# Designing a minibinder against a PAAR motif-containing protein

The starting design is a helical minibinder of 66 residues with no reliably predicted placement on its target, a PAAR motif-containing protein. All structures and binding outcomes here are computed, and none is an experimental measurement.

Target sequence: MSDEQAQWQLVEYEGFEIHVAPSVKGQTEQHSPQPGDRFTYVGYVCHPGADPKLPGHSVPFHADGEETFKSADDALYEGVHVGRSIIDGTHPDLTVLPLVTGGT

Starting binder sequence: SPPPPSPEARERAVEAVRAFMRADSREELIGIRDYLERNEEEFRHFFGDSLFDLIMRQLDRAIAAA

This is the structural model for those sequences.
């Protein structure tokens, strides 16, 4: 968390943690929402208390490069939904199985 | 709580999940499911019940989709 604000949301789900942060698309920093802003999200899934910077200790995910949202709340809602799909096994590309093996 | 699994038991459990992740056919997936079921007590010991059940649900979904 170098110079980022406390914008990350934590959701506990099925014994995992889902971490999601929204941001304004095309900007690295936003002081307040403005009309016409588009939002995106990044996130990761991990075991409770895991350090996401350690290799294999998180499953990172992000919005599709063309996917944008009208508000930070919409981006967060979708990011949490994606995180749940990774845990549930319904995500088309990502799974929590690497976390189950301990990242080796 | 039971004692930690042996290194050999850990390696079997990790390899089973890696085999699941690499599997390309319904037959491979079914083989992995049979292996996990035959050794359910061992794998529940290693993964815990919640993670074992999660793995089995994902495996069943993969078999249905294959």
């Amino acid at each position: 968390m170098s110079d980022e604000q406390a914008q990350w949301q934590l959701v506990e789900y099925e014994g995992f943690e889902i971490h999601v942060a929204p941001s304004v698309k095309g900007q690295t920093e936003q002081h307040s929402p403005q009309p016409g802003d588009r939002f995106t999200y990044v996130g990761y899934v991990c075991h409770p208390g895991a350090d996401p910077k350690l290799p294999g200790h998180s499953v990172p995910f992000h919005a599709d490069g063309e996917e944008t949202f009208k508000s930070a709340d919409d981006a967060l809602y979708e990011g949490v939904h994606v995180g749940r799909s990774i845990i549930d096994g319904t995500h088309p590309d990502l799974t929590v199985l690497p976390l189950v093996t301990g990242g080796t | 709580s039971p004692p930690p699994p042996s290194p050999e038991a850990r390696e079997r459990a990790v390899e089973a999940v890696r085999a699941f992740m690499r599997a390309d056919s319904r037959e491979e997936l079914i083989g992995i499911r049979d292996y996990l079921e035959r050794n359910e007590e061992e794998f529940r010991h290693f993964f815990g019940d919640s993670l074992f059940d999660l793995i089995m649900r994902q495996l069943d979904r993969a078999i249905a989709a294959a």

Each candidate is made by mutating the best binder so far, called the baseline, and is compared with it.

1. Gln58 to Asn and Arg61 to Tyr both alter helix 3, where the uncertain starting pose leaves the old contacts unknown. Is this candidate predicted to be a stronger or a weaker binder than the baseline? Prediction: Stronger, and both mutations are kept. Asn58 hydrogen-bonds to the backbone of target Ile87 and Gly89, while Tyr61 rests against target Thr90. These contacts plausibly anchor the helix, though this comparison cannot divide the credit.

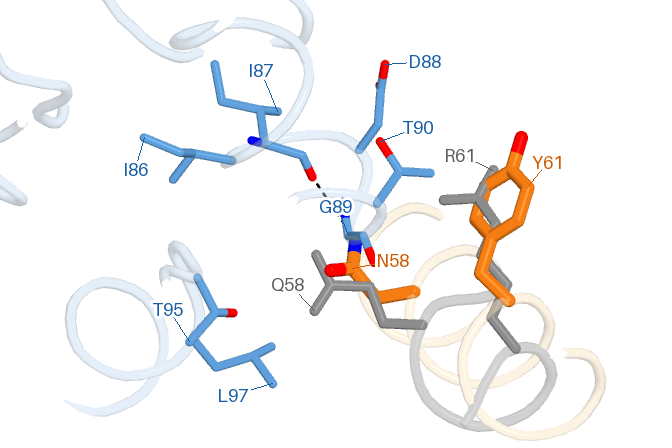
Gln58 to Asn and Arg61 to Tyr, with old side chains gray, new ones orange, and target residues including Ile87, Gly89 and Thr90 blue. The close-ups each come from a single predicted structure, whose polar contacts are dashed; the discussion ignores those that don't recur across predictions.

2. Val14 to Leu lengthens a helix 1 side chain that lies against target Thr101. Would modelled binding be better or worse? Prediction: Better, making this the baseline. Leu14 reaches target Thr104, and binder Val17 gains contact with target Val100. The benefit may come from a closer fit along helix 1.

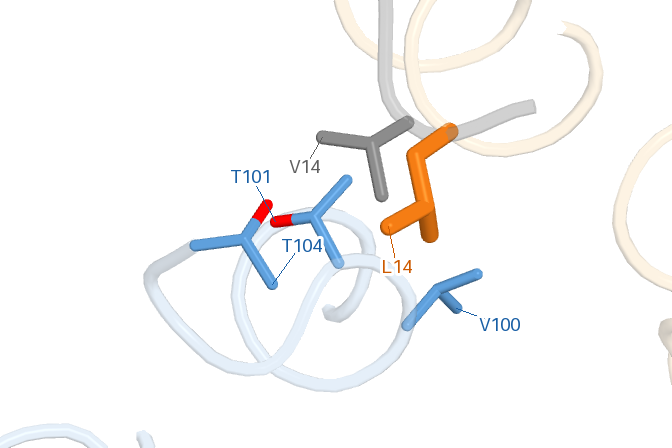
Val14 to Leu, with target Val100, Thr101 and Thr104.

3. Arg18 to Thr replaces a helix 1 residue that only grazes target Thr101. Is the mutation expected to make the binder less effective? Prediction: Yes, less effective, so Arg18 stays. Threonine makes the same marginal contact, leaving the loss unexplained by the interface. Its lower preference for helices may contribute.

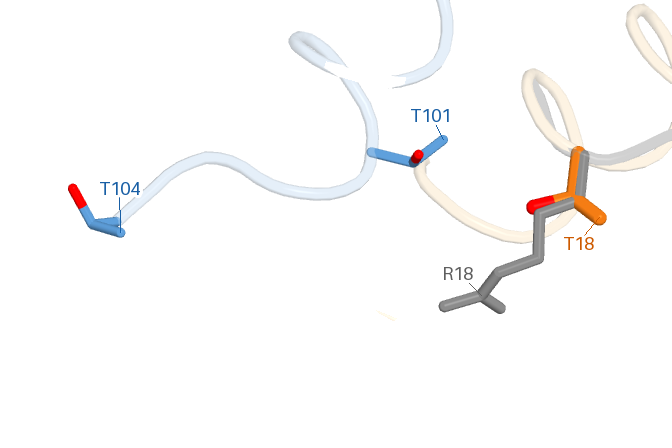
Arg18 to Thr, with target Thr101 and Thr104.

4. Leu51 to Phe puts an aromatic ring in helix 3, where leucine nestles against target Phe16 and Val100. Is the predicted result a stronger binder or a weaker one? Prediction: A much weaker one, and Leu51 remains. Phe51 meets target Phe16 and His47 but leaves Val100. Binder Val17 also loses Val100, while Ile55 gains it and Leu14 picks up target Thr101. The ring seems to shift the binder into a poorer fit.

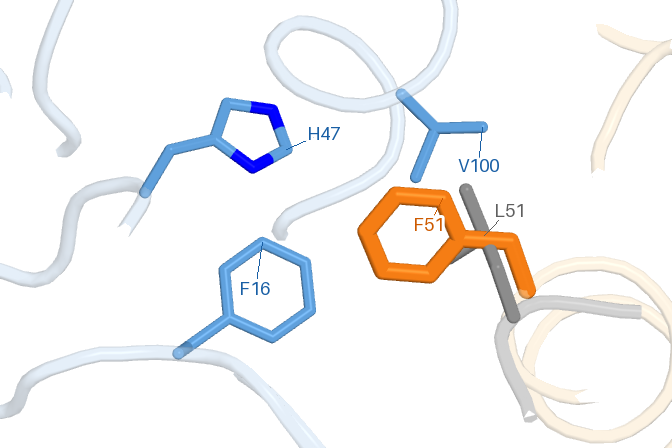
Leu51 to Phe, with target Phe16, His47 and Val100.

5. Tyr61 to Arg restores the original residue where helix 3 leans on target Thr90. Would this candidate be expected to bind better or worse than the baseline? Prediction: Far worse, so tyrosine is retained. Arg61 only brushes target Gly89 and Thr90. This isolates a contribution from Tyr61, whose ring probably offers the target loop a firmer surface than flexible arginine does.

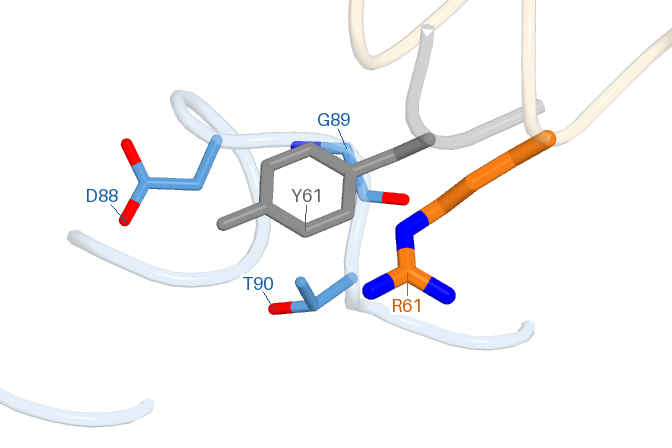
Tyr61 to Arg, with target Asp88, Gly89 and Thr90.

6. Leu54 to Glu introduces a negative charge where helix 3 contacts target Phe16 and Ile87. Does it make predicted binding less effective? Prediction: Yes, much less, and the candidate is dropped. The binder no longer has a dependable placement. A likely cause is the cost of stripping water from a carboxylate to set it against nonpolar side chains.

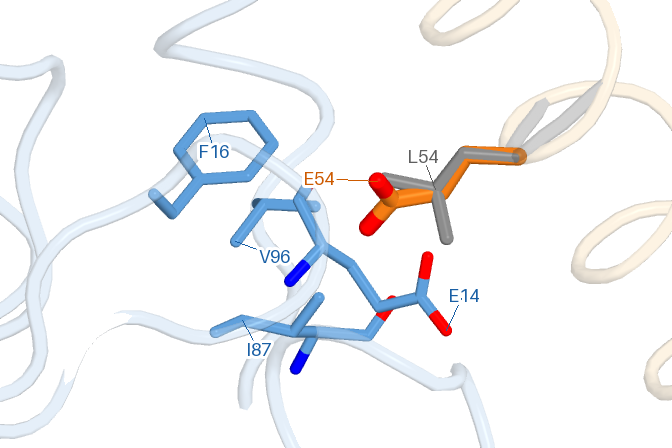
Leu54 to Glu, overlaid on the baseline's pose, with target Phe16 and Ile87.

7. Leu14 to Lys and Leu51 to Phe replace leucines that touch target Thr104 and target Phe16 and Val100, respectively. Which better describes the modelled binder, stronger or weaker? Prediction: Much weaker, and neither mutation is kept. Lys14 lies against target Thr101, and Phe51 against Phe16, His47 and Val100. Binder Phe47 gains target Thr101, and Ile55 gains Val100 as Val17 loses it. Phe51 alone causes a large loss, so lysine's share is unclear here.

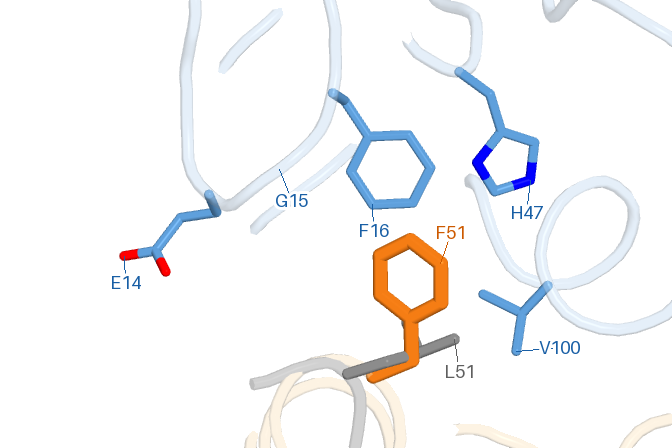
Leu51 to Phe in the double mutant, with target Phe16, His47 and Val100.

8. Asn58 to His places a ring at the helix 3 position that hydrogen-bonds to the backbone of target Ile87 and Gly89. Would computed binding be better or worse? Prediction: Far worse, leaving the baseline unchanged. His58 keeps those bonds and also presses against target Asp88 and Gly89. No lost contact explains the result, but the ring may crowd the site.

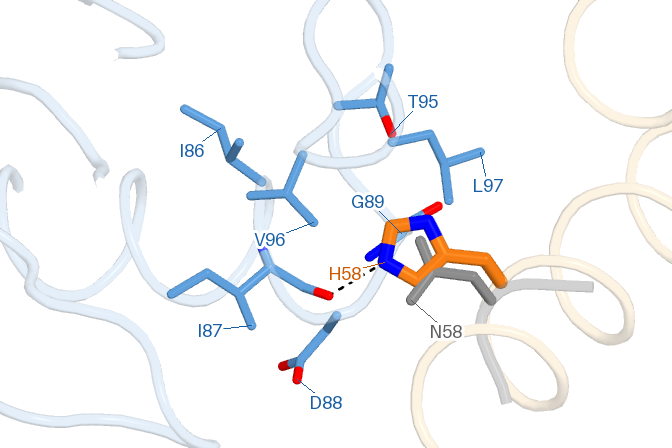
Asn58 to His, with target Ile87, Asp88 and Gly89.

9. Met21 to Tyr changes a helix 1 residue lying across target Leu97 and Pro98. Is the binder predicted to become less effective? Prediction: Yes, by a wide margin, so Met21 stays. The binder's position becomes uncertain. Flexible methionine can presumably mould itself to this nonpolar patch in a way that a rigid, hydroxyl-tipped ring cannot.

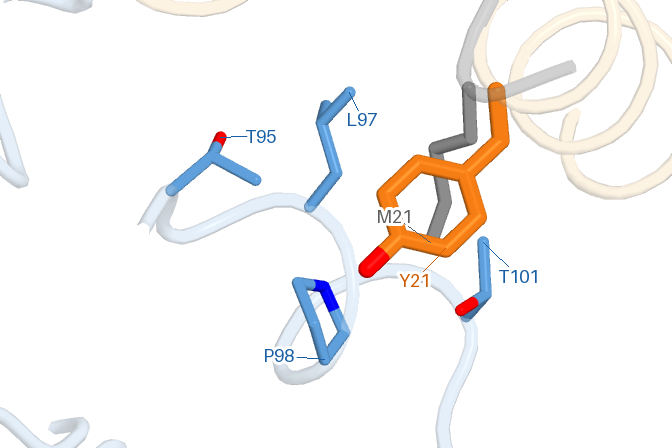
Met21 to Tyr, with target Leu97 and Pro98.

10. Asn58 to Gln brings back the longer amide where asparagine bonds to the backbone of target Ile87 and Gly89. Is a stronger or a weaker binder expected? Prediction: A far weaker one, and asparagine is retained. Gln58 keeps the bond to Ile87 and contacts Asp88 and Gly89, but loses the Gly89 hydrogen bond. Asn58 therefore contributes in its own right, probably because its length positions the amide well.

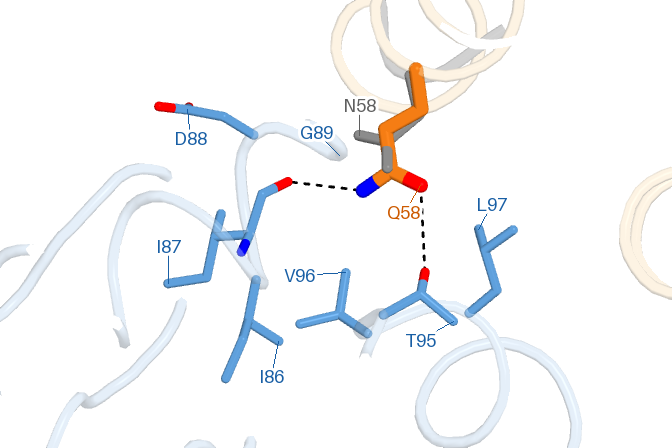
Asn58 to Gln, with target Ile87, Asp88 and Gly89.

11. Leu14 to Lys, now alone, puts a charge where helix 1 meets target Thr104. Would the candidate be predicted to bind better or worse? Prediction: Worse, so the baseline stands. Lys14 only skims target Thr101, Gly102 and Gly103. Its charged tip may favor water, sacrificing the packing that leucine supplies.

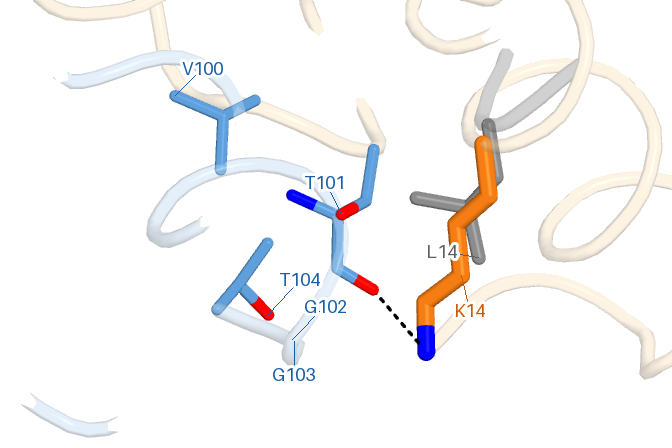
Leu14 to Lys, with target Val100 through Thr104.

12. Asn58 to Ser and Tyr61 to Leu shrink both the residue bonded to the backbone of target Ile87 and Gly89 and the one resting on Thr90. Do they render modelled binding less effective? Prediction: Yes, far less, and both are discarded. No trustworthy pose emerges. Serine may be too short for the bonds and leucine a poor substitute for the ring, but their effects cannot be separated.

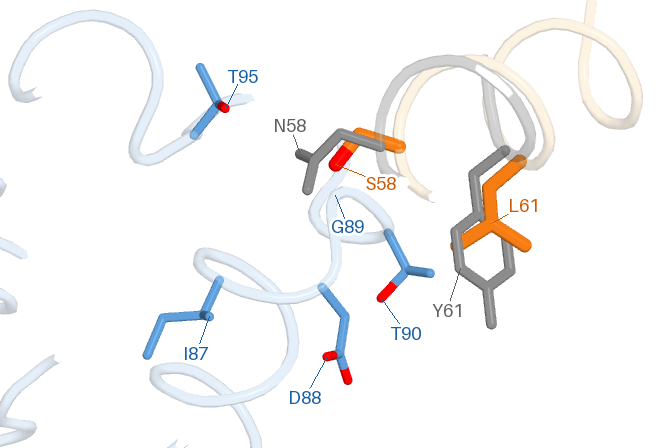
Asn58 to Ser and Tyr61 to Leu, with target Ile87, Gly89 and Thr90.

13. Arg57 to Trp puts a large aromatic group in place of a helix 3 residue that forms a salt bridge with target Glu14. Is the predicted binder stronger or weaker? Prediction: Much weaker, so Arg57 remains. The binder cannot be placed with confidence. Tryptophan has no charge to pair with the glutamate, and its bulk may add to the penalty.

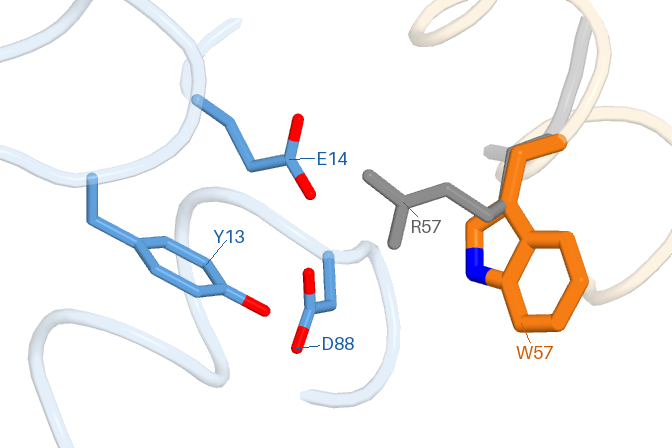
Arg57 to Trp, overlaid on the baseline's pose, with target Tyr13, Glu14 and Asp88.

14. Asp53 to Asn neutralizes a helix 3 residue that has no consistent contact with the target. Would predicted binding be better or worse? Prediction: Better, and the mutation joins the baseline. Asn53 also lacks a lasting partner on the target, so direct contacts do not explain the gain. Removing a negative charge might ease the approach to acidic target residues or leave nearby binder Arg57 freer to engage them.

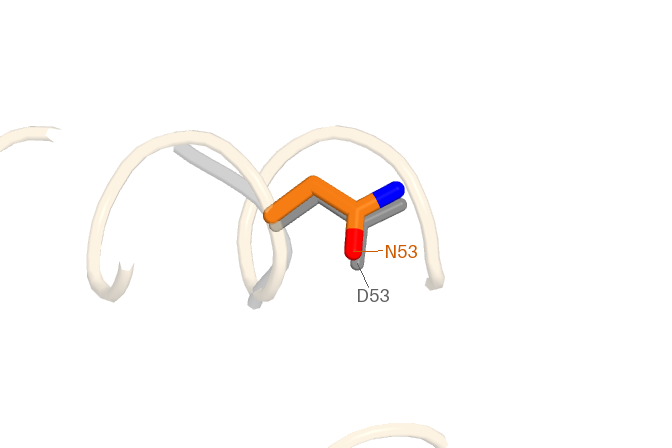
Asp53 to Asn, with no target residue near enough to be drawn.

15. Leu14 to Met and Val17 to Ala both alter helix 1. In the current baseline, Leu14 lightly touches target Val100 and Thr101, while Val17 sits against Leu97, Val100 and Thr101. Is the pair expected to make binding less effective? Prediction: Yes, much less, and neither is carried forward. The pose becomes unreliable. Alanine may leave a gap in the interface, though methionine could also be responsible.

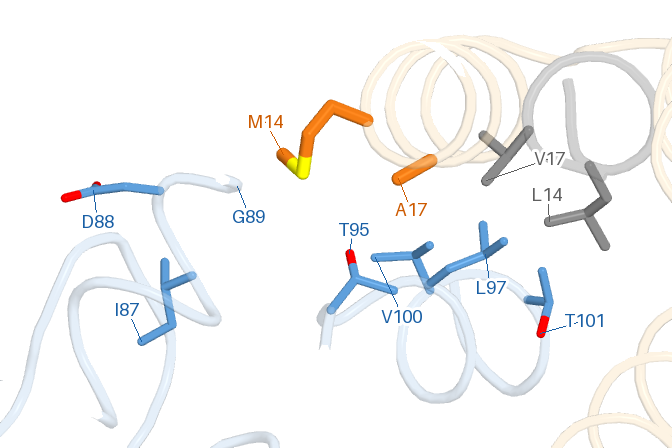
Leu14 to Met and Val17 to Ala, with target Leu97, Val100 and Thr101.

16. Met21 to Ser puts a small polar side chain where methionine covers target Leu97 and Pro98. Is the modelled binder stronger or weaker than the baseline? Prediction: Weaker, and methionine is kept. Ser21 scarcely reaches Leu97 and loses Pro98. Together with the tyrosine result, this suggests that the patch suits a side chain that is long, nonpolar and pliable.

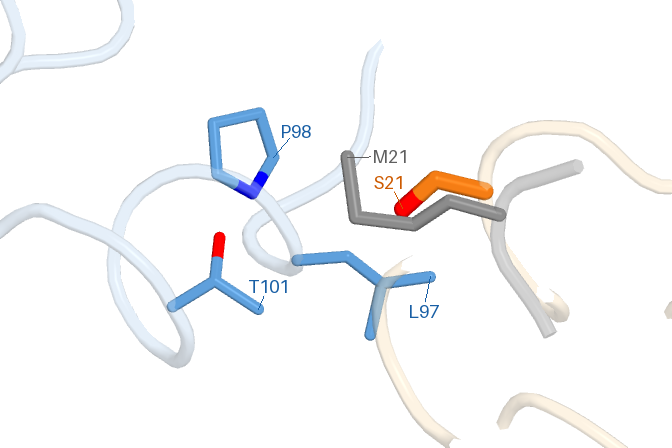
Met21 to Ser, with target Leu97, Pro98 and Thr101.

17. Arg57 to His shortens a side chain that now forms salt bridges with target Glu14 and Asp88. Would the candidate be expected to bind better or worse? Prediction: Far worse, so arginine stays. The binder again has no well-defined placement. Histidine is mostly uncharged at neutral pH, so both replacements tried here point to a need for positive charge and reach.

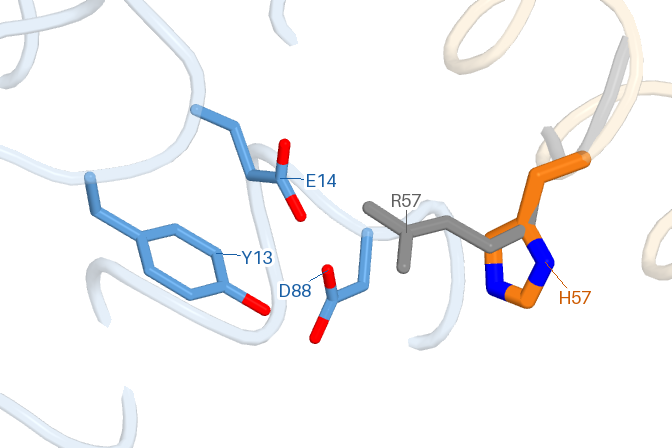
Arg57 to His, overlaid on the baseline's pose, with target Tyr13, Glu14 and Asp88.

The best design overall is candidate 14, which carries Val14 to Leu, Asp53 to Asn, Gln58 to Asn and Arg61 to Tyr. It is predicted to bind far better than the starting design, through a confidently modelled interface.

Final binder sequence: SPPPPSPEARERALEAVRAFMRADSREELIGIRDYLERNEEEFRHFFGDSLFNLIMRNLDYAIAAA

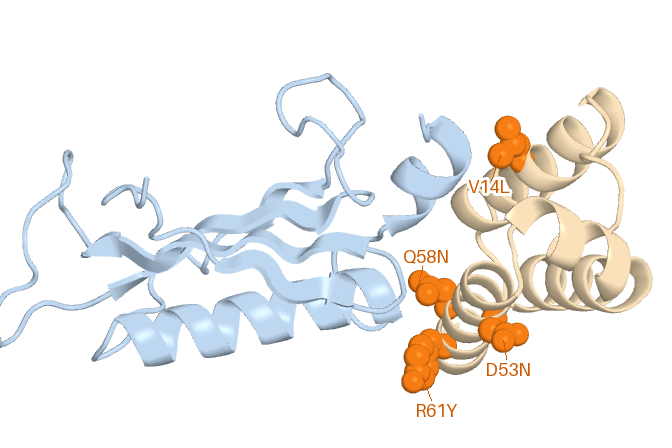
The whole final complex, with the target pale blue, the binder pale orange, and side chains that differ from the start as orange spheres.

The predictions favor a binder with closely fitted nonpolar side chains at the heart of its interface. On helix 1, Val17 meets target Leu97, Val100 and Thr101, Phe20 meets Leu97, and Met21 covers Leu97 and Pro98. Phe47 on helix 2 touches target Val100. On helix 3, Leu51 and Leu54 share target Phe16 and reach Val100 and Ile87, respectively. The roles of Phe20 and Phe47 rest on the modelled structure alone.

Further along helix 3, the predictions favor a long, positive side chain at 57 for target Glu14 and Asp88, asparagine's short amide at 58 for the backbone of target Ile87, Asp88 and Gly89, and a tyrosine ring at 61 against target Asp88 and Thr90. At the margins, they prefer leucine at 14, arginine over threonine at 18, and neutral asparagine over aspartate at 53.

They argue against aromatic bulk at binder positions 21 and 51, a small polar residue at 21, lysine at 14, an acid at 54, loss of the charge at 57, larger side chains at 58, and arginine at 61. Extra contacts alone do not ensure better predicted binding on this target, where the size and chemistry of each side chain appear to matter more.